Mutating a nanobody against an archaeal M67 family peptidase

The target was an M67 family peptidase from a Thorarchaeota archaeon, possibly a single domain of the full protein.

Target sequence: MDVEEIVLTQNQIDALLAHAESWYPKECVALLFGHSATRRAIVSRMALMDNLAAARTTFAVKPEEQYRLLVEAEKRGDTMIGVFHSHPAPVRPSEKDLENMRLNPVVWIVASKSSGNWEYGSFILAQDDETNQIRTSIR

Starting nanobody: QVQLVESGGGLVQAGGSLRLSCAASGISVKDFLMAWYRQDPGKQRALVARITRSGDIGYDDSVKGRFTISRDNAKNTVHLQMNSLKPEDTAVYYCNALGLENGPLYWGQGTQVTVSS

Modelled complex:
Amino acid sequence: MDVEEIVLTQNQIDALLAHAESWYPKECVALLFGHSATRRAIVSRMALMDNLAAARTTFAVKPEEQYRLLVEAEKRGDTMIGVFHSHPAPVRPSEKDLENMRLNPVVWIVASKSSGNWEYGSFILAQDDETNQIRTSIR
Amino acid sequence: QVQLVESGGGLVQAGGSLRLSCAASGISVKDFLMAWYRQDPGKQRALVARITRSGDIGYDDSVKGRFTISRDNAKNTVHLQMNSLKPEDTAVYYCNALGLENGPLYWGQGTQVTVSS
Repeated sequence: MDVEEIVLTQNQIDALLAHAESWYPKECVALLFGHSATRRAIVSRMALMDNLAAARTTFAVKPEEQYRLLVEAEKRGDTMIGVFHSHPAPVRPSEKDLENMRLNPVVWIVASKSSGNWEYGSFILAQDDETNQIRTSIR
Repeated sequence: QVQLVESGGGLVQAGGSLRLSCAASGISVKDFLMAWYRQDPGKQRALVARITRSGDIGYDDSVKGRFTISRDNAKNTVHLQMNSLKPEDTAVYYCNALGLENGPLYWGQGTQVTVSS
């Protein structure tokens, strides 16, 4: 995906951080749907997922629910443009995240709670498996 | 219009109990992640307890074993049973609803809980 920023509303950011808080210290997952234009990924809809994984450093979602959401988005002319997830630290994709980014080359928003506050960053996978941080913008 | 209305707050002596209720309208609590937050003056709201659509429940460590969250889908309400109350539990308690589809986020107006020593 060739974008330099991902765009969300303040309500969307607040909802994602509330989702992360409600799962803490476990990881949370959300799927982000919308479209890309002029090197911007525009989030129009989100699906906040239940994380089925037992361990704090991984996540798993119901495959049938993920499939349903992808099909519904396609019917509306949207695509999955991002994944939001939280983990203990750091505010960067983990090695496991890099494997998932190869399979889903979309924007990845990583959130971490350190010092009692949530921090987040947005990343894309570049060539040679390097991650590039991009802007997270509020509209 | 979505509305969350908290009730059941008040003044109670340490060691006592209170039961908070959150009555929802405009949404069905079964379709939302429902939570109780509390806020001390000058601090951010902090999660106390949450219950997911599937019924998975989580608590902040400071209240685990003393507080119980529950959901009544038929009455469209969420409750927080608070037992063995401590002065440190004194706060404004907020009901919160988070929609999994597109992430709508709703807050109640809050109810005061005061625990005297």

The site comprised a helix face running from D14 to W23, a neighbouring strand from S44 to L48, and the loop beyond it. The nanobody sat with CDR3 against both helix and strand, while its framework residues Y37 and L47 touched target E21. Numbering is sequential along each chain and follows no antibody scheme. All structures and effects on binding were computed, and none was measured by experiment.

1. The binder received L33A in CDR1, and the predicted outcome was a large decline in binding. L33 had packed against target S22. The variant could not be docked reliably, but alanine was probably too short to reach the helix.

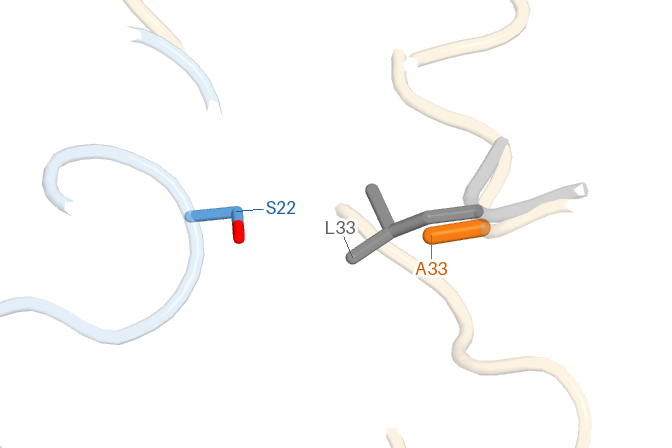
L33A overlaid on the parent pose near target S22, with the old side chain gray, the new one orange and target residues blue. These views use one predicted model apiece and draw its polar contacts as dashes; only those that persist from model to model count as bonds in the text.

2. For the binder carrying R50M in CDR2 and G103V in CDR3, predicted association was strongly disfavored relative to the parent sequence. R50 had packed on target S22 and hydrogen-bonded to its backbone, a bond methionine's side chain cannot donate. G103 had grazed target A15, M46 and L48, where valine might crowd. No dependable pose emerged, and either mutation could have been responsible.

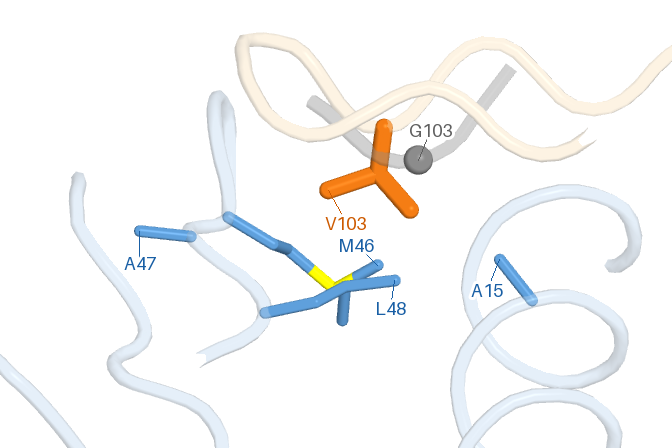
G103V beside target A15, M46, A47 and L48.

3. The variant with L98K and N102V, both in CDR3, was modelled as severely impaired in binding. L98 had nestled among target A15, A18, H19 and L48, a largely nonpolar patch ill suited to a charge. N102 had packed on target R45 and bonded to the M46 backbone through both main chain and side chain. Valine cannot make the side-chain bond, though the two effects were inseparable.

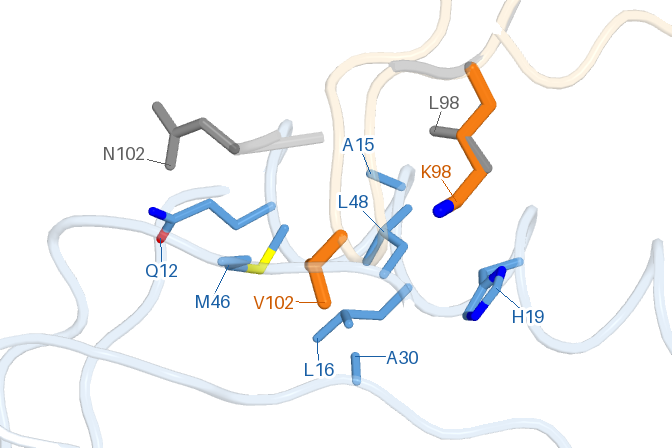
L98K and N102V overlaid on the parent pose near target A15, H19, M46 and L48.

4. The computed effect of G103M was much weaker binding. The variant had no clear placement, but glycine's close approach to target A15, M46 and L48 suggested little room for a side chain. The loop may also have needed glycine's backbone freedom.

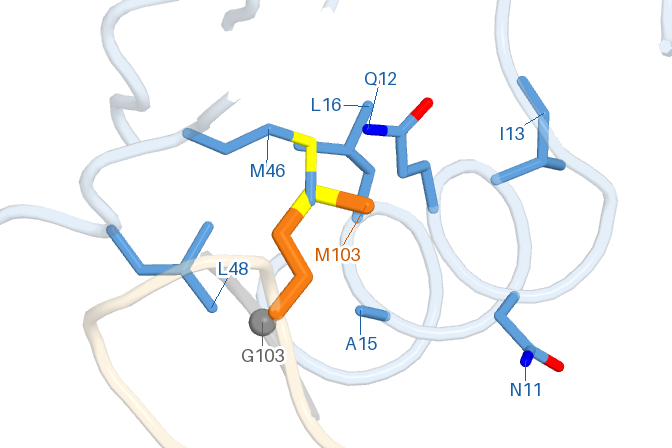
G103M overlaid on the parent pose near target A15, M46 and L48.

5. L33F and the CDR2 mutation S54T were made together, and predicted binding declined. Binder S54 had no persistent contact, whereas L33 lay against target S22. A rigid ring may have fitted there less well than leucine, but the pose was uncertain and neither mutation was tested alone.

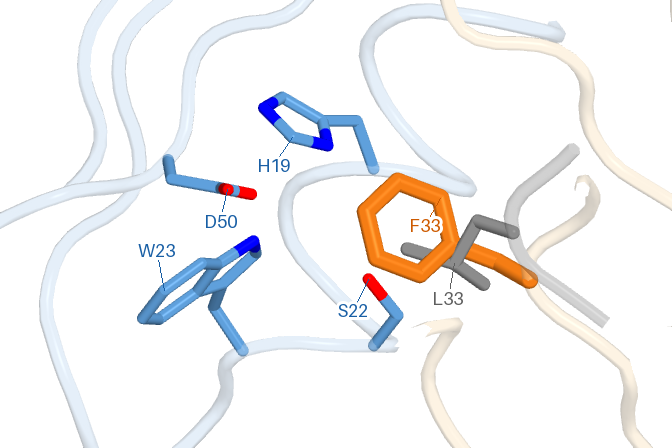
L33F near target H19, S22, W23 and D50.

6. With R50S, modelled association was far less favorable than for the parent sequence. No convincing complex formed. Serine presumably lacked the reach to replace arginine's packing and hydrogen bond at target S22, so polarity alone was not enough.

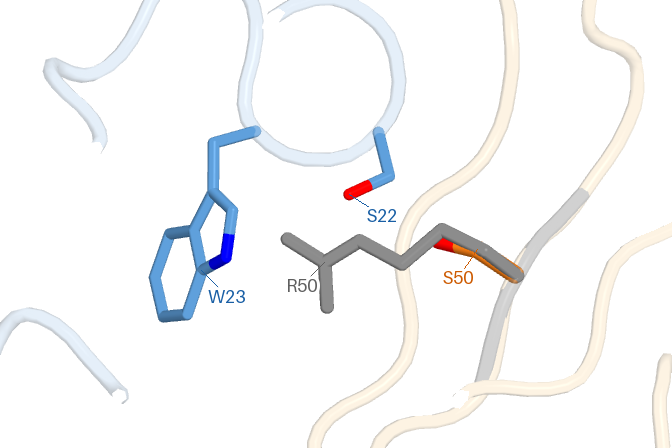
R50S overlaid on the parent pose beside target S22 and W23.

7. The N102G variant was predicted to be impaired in binding, and its placement was unresolved. Glycine could in principle still pair with the main chain of target M46. The decline therefore suggested that asparagine's own hydrogen bond and its packing on target R45 mattered, although added loop flexibility may have contributed.

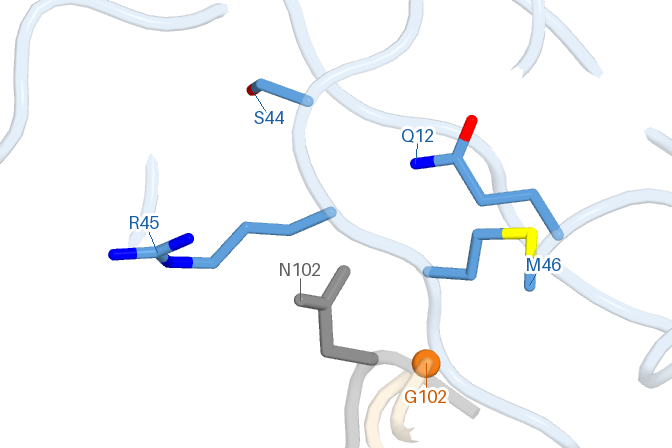
N102G near target S44, R45 and M46.

8. The expected effect of T52S with D56Y, both in CDR2, was stronger binding. Binder T52 had made no lasting contact, but S52 packed on target W23 and hydrogen-bonded to target D50. Binder D56 had only brushed W23, whereas Y56 packed against it, as did binder R50. Fuller burial of the tryptophan plausibly helped, though neither mutation could be credited alone. This variant became the parent sequence.

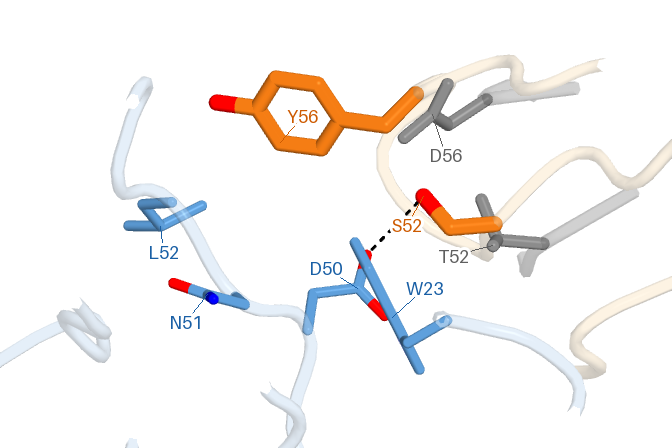
T52S and D56Y near target W23, D50, N51 and L52.

9. N102A and G103V were introduced together, with a steep predicted decline in binding and no reliable pose. Alanine removed the amide that had bonded to the backbone of target M46, while valine added bulk beside target A15 and L48. Both positions had already proved sensitive individually.

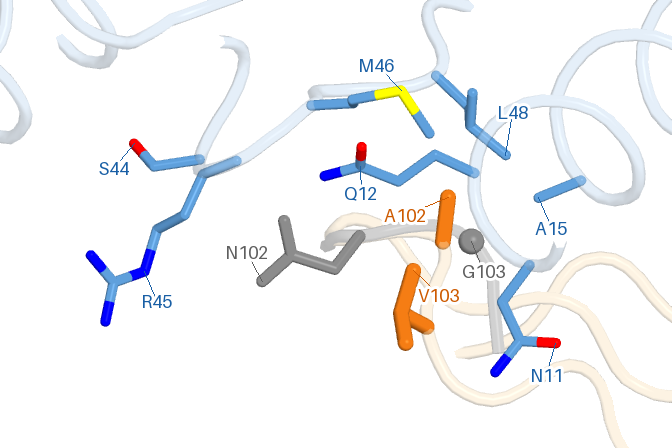
N102A and G103V near target A15, R45, M46 and L48.

10. For the binder carrying L33T and L98H, computed association was heavily disfavored. In the parent sequence, L33 touched target S22 and W23, and L98 lay among target A15, A18, H19 and L48. The new contacts could not be determined, but both replacements were more polar and probably packed less well.

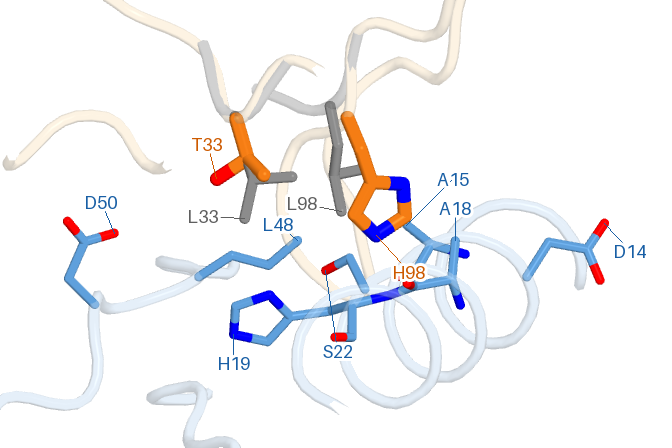
L33T and L98H overlaid on the parent pose near target A15, A18, H19, S22 and L48.

11. The CDR2 variant R53T was improved in predicted binding. Binder R53 had formed a salt bridge with target E65, and threonine exchanged it for a hydrogen bond to target D50. An exposed salt bridge from a flexible side chain is often worth little, and the short hydroxyl may have anchored CDR2 better. The mutation was carried forward.

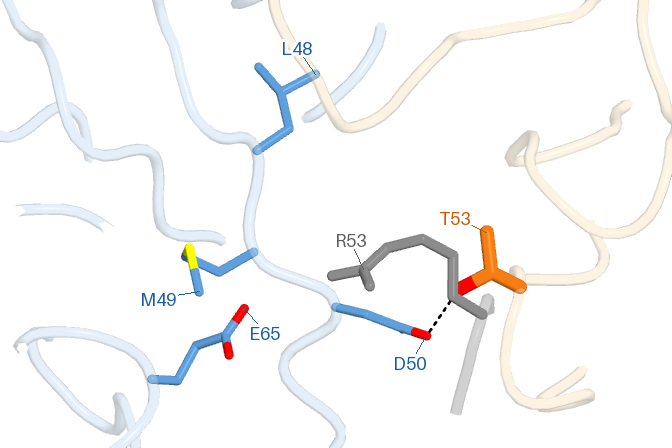
R53T near target M49, D50 and E65.

12. The modelled effect of S54R with Y56A was tighter binding. By this point binder S54 hydrogen-bonded to target D50, and binder Y56 lay on target L52. Afterwards R54 packed along target D50 and N51, while binder A56 and L33 both packed on target W23. The smaller residue may have let the nanobody settle onto the tryptophan, but the contributions were not separated. Both mutations entered the parent sequence.

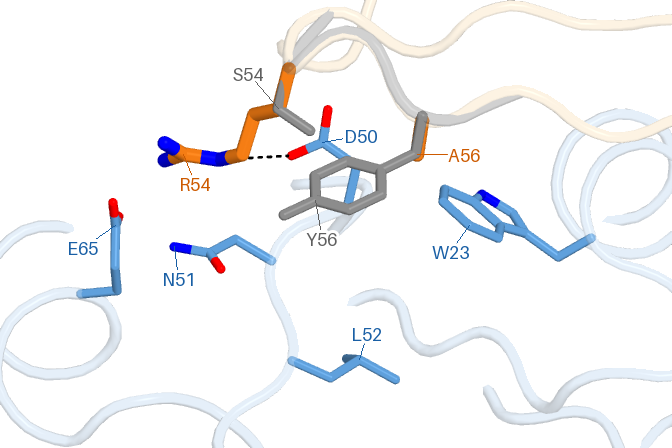
S54R and Y56A near target W23, D50, N51 and L52.

13. The binder received S52M and L98S, and predicted binding fell sharply, leaving no trustworthy pose. Methionine may have been too large where binder S52 met target W23. Serine at 98 would have left the patch around target A15, A18, H19 and L48 underfilled. Either could explain the result.

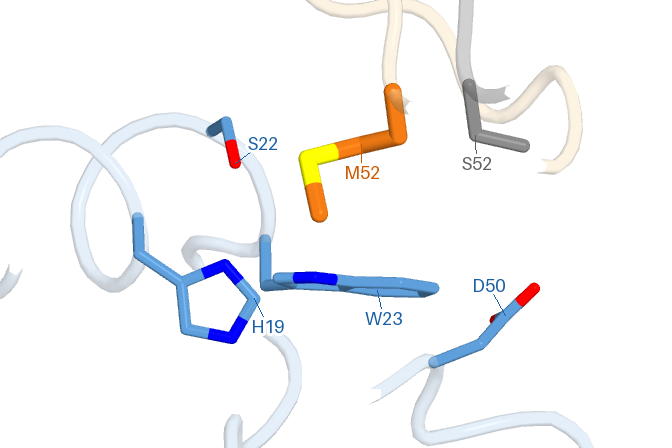
S52M near target H19, S22, W23 and D50.

14. With R50K and R54Y, predicted association was much poorer than for the parent sequence. K50 still packed on target S22, but lost the backbone hydrogen bond and the W23 contact. Y54 packed on target W23 and D50, where arginine had touched D50 and N51. Binder L33, S52 and A56 all lost W23, so one new aromatic contact apparently did not compensate. Which mutation drove the rearrangement was unclear.

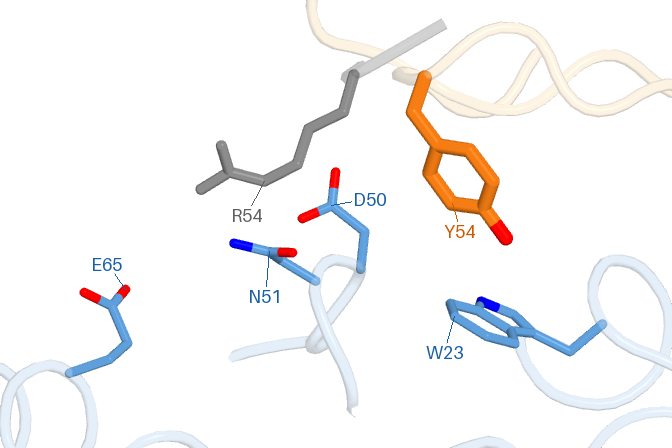
R54Y near target W23, D50 and N51.

15. The N102L variant was computed to be greatly impaired in binding, with no settled position on the target. Leucine is close to asparagine in size but cannot make its side-chain bond to the backbone of target M46. As with glycine, this pointed to a need for the amide.

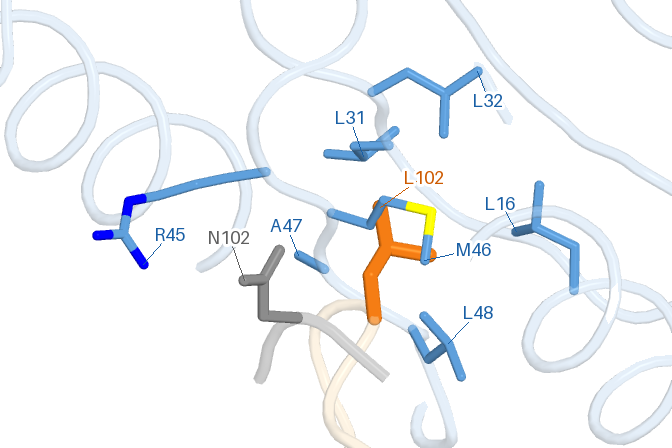
N102L overlaid on the parent pose near target R45, M46 and L48.

16. The predicted effect of G103D was far weaker binding. No pose could be assigned, but aspartate would have brought bulk and charge against nonpolar target A15, M46 and L48. Since methionine also fared badly, having a side chain here may itself have been the problem.

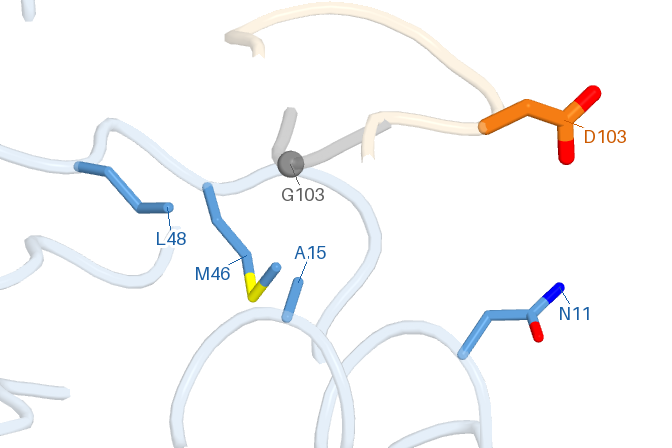
G103D overlaid on the parent pose near target A15, M46 and L48.

17. A56M was combined with L105T in CDR3, and the expected outcome was a large loss of binding. Binder A56 had packed on target W23, and L105 on target D14 and A18. Threonine probably covered less of the helix. Methionine's role was unclear, since the pose was unresolved and the bulkier tyrosine had earlier been accommodated at 56.

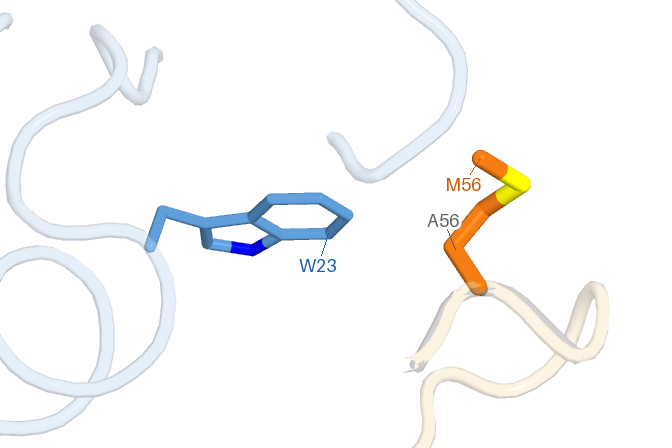
A56M overlaid on the parent pose beside target W23.

18. For the binder carrying L105R, modelled association was strongly disfavored, and no reliable complex was obtained. Although arginine might have paired with target D14, the result suggested that leucine's compact nonpolar packing on D14 and A18 was worth more.

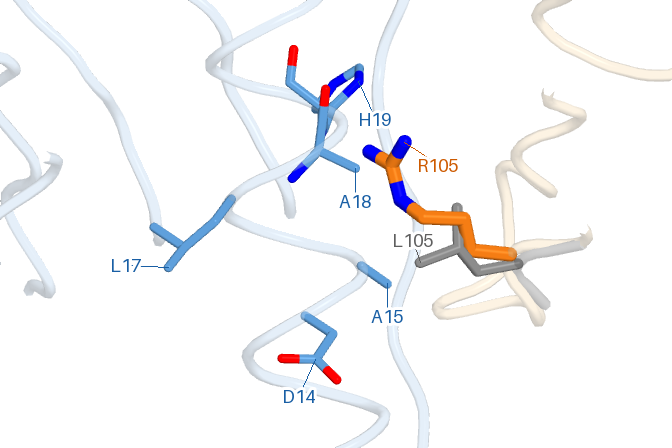
L105R overlaid on the parent pose near target D14, A15 and A18.

The best design overall came from round 12. It differed from the start by T52S, R53T, S54R and D56A, all in CDR2, and was predicted to bind far better, with a confidently modelled interface.

Final sequence: QVQLVESGGGLVQAGGSLRLSCAASGISVKDFLMAWYRQDPGKQRALVARISTRGAIGYDDSVKGRFTISRDNAKNTVHLQMNSLKPEDTAVYYCNALGLENGPLYWGQGTQVTVSS

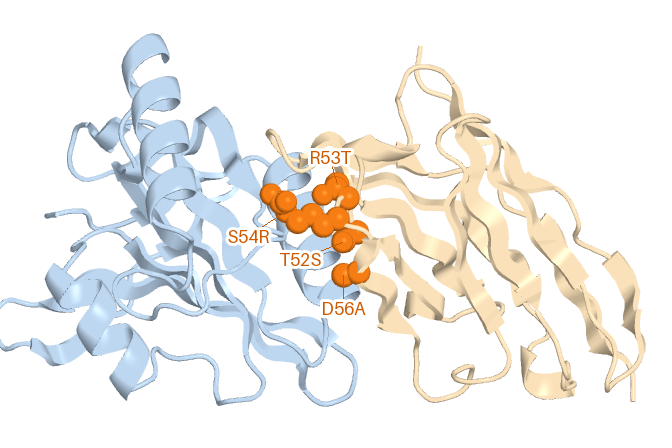
The final complex, with the target pale blue, the binder pale orange and the side chains that differ from the start as orange spheres.

Against the target helix, the predictions favored leucines at binder positions 33, 98 and 105, and the long hydrogen-bond donor R50 reaching the backbone of target S22. Along the strand, they favored the binder's N102 amide at target M46, with glycine at 103. Binder L100 paired with the main chain of target L48, and binder Y37 and L47 contacted target E21, but these three were never mutated.

The predicted gains came around target W23 and D50. The favored CDR2 placed small residues at 52 and 56 against the tryptophan, a short hydroxyl at 53 bonded to the aspartate, and arginine at 54 along target D50 and N51, although only R53T was tested alone. The predictions argued against shortening those three leucines or making them polar, replacing binder R50 or N102, adding a side chain at 103, and giving up the shared packing around target W23.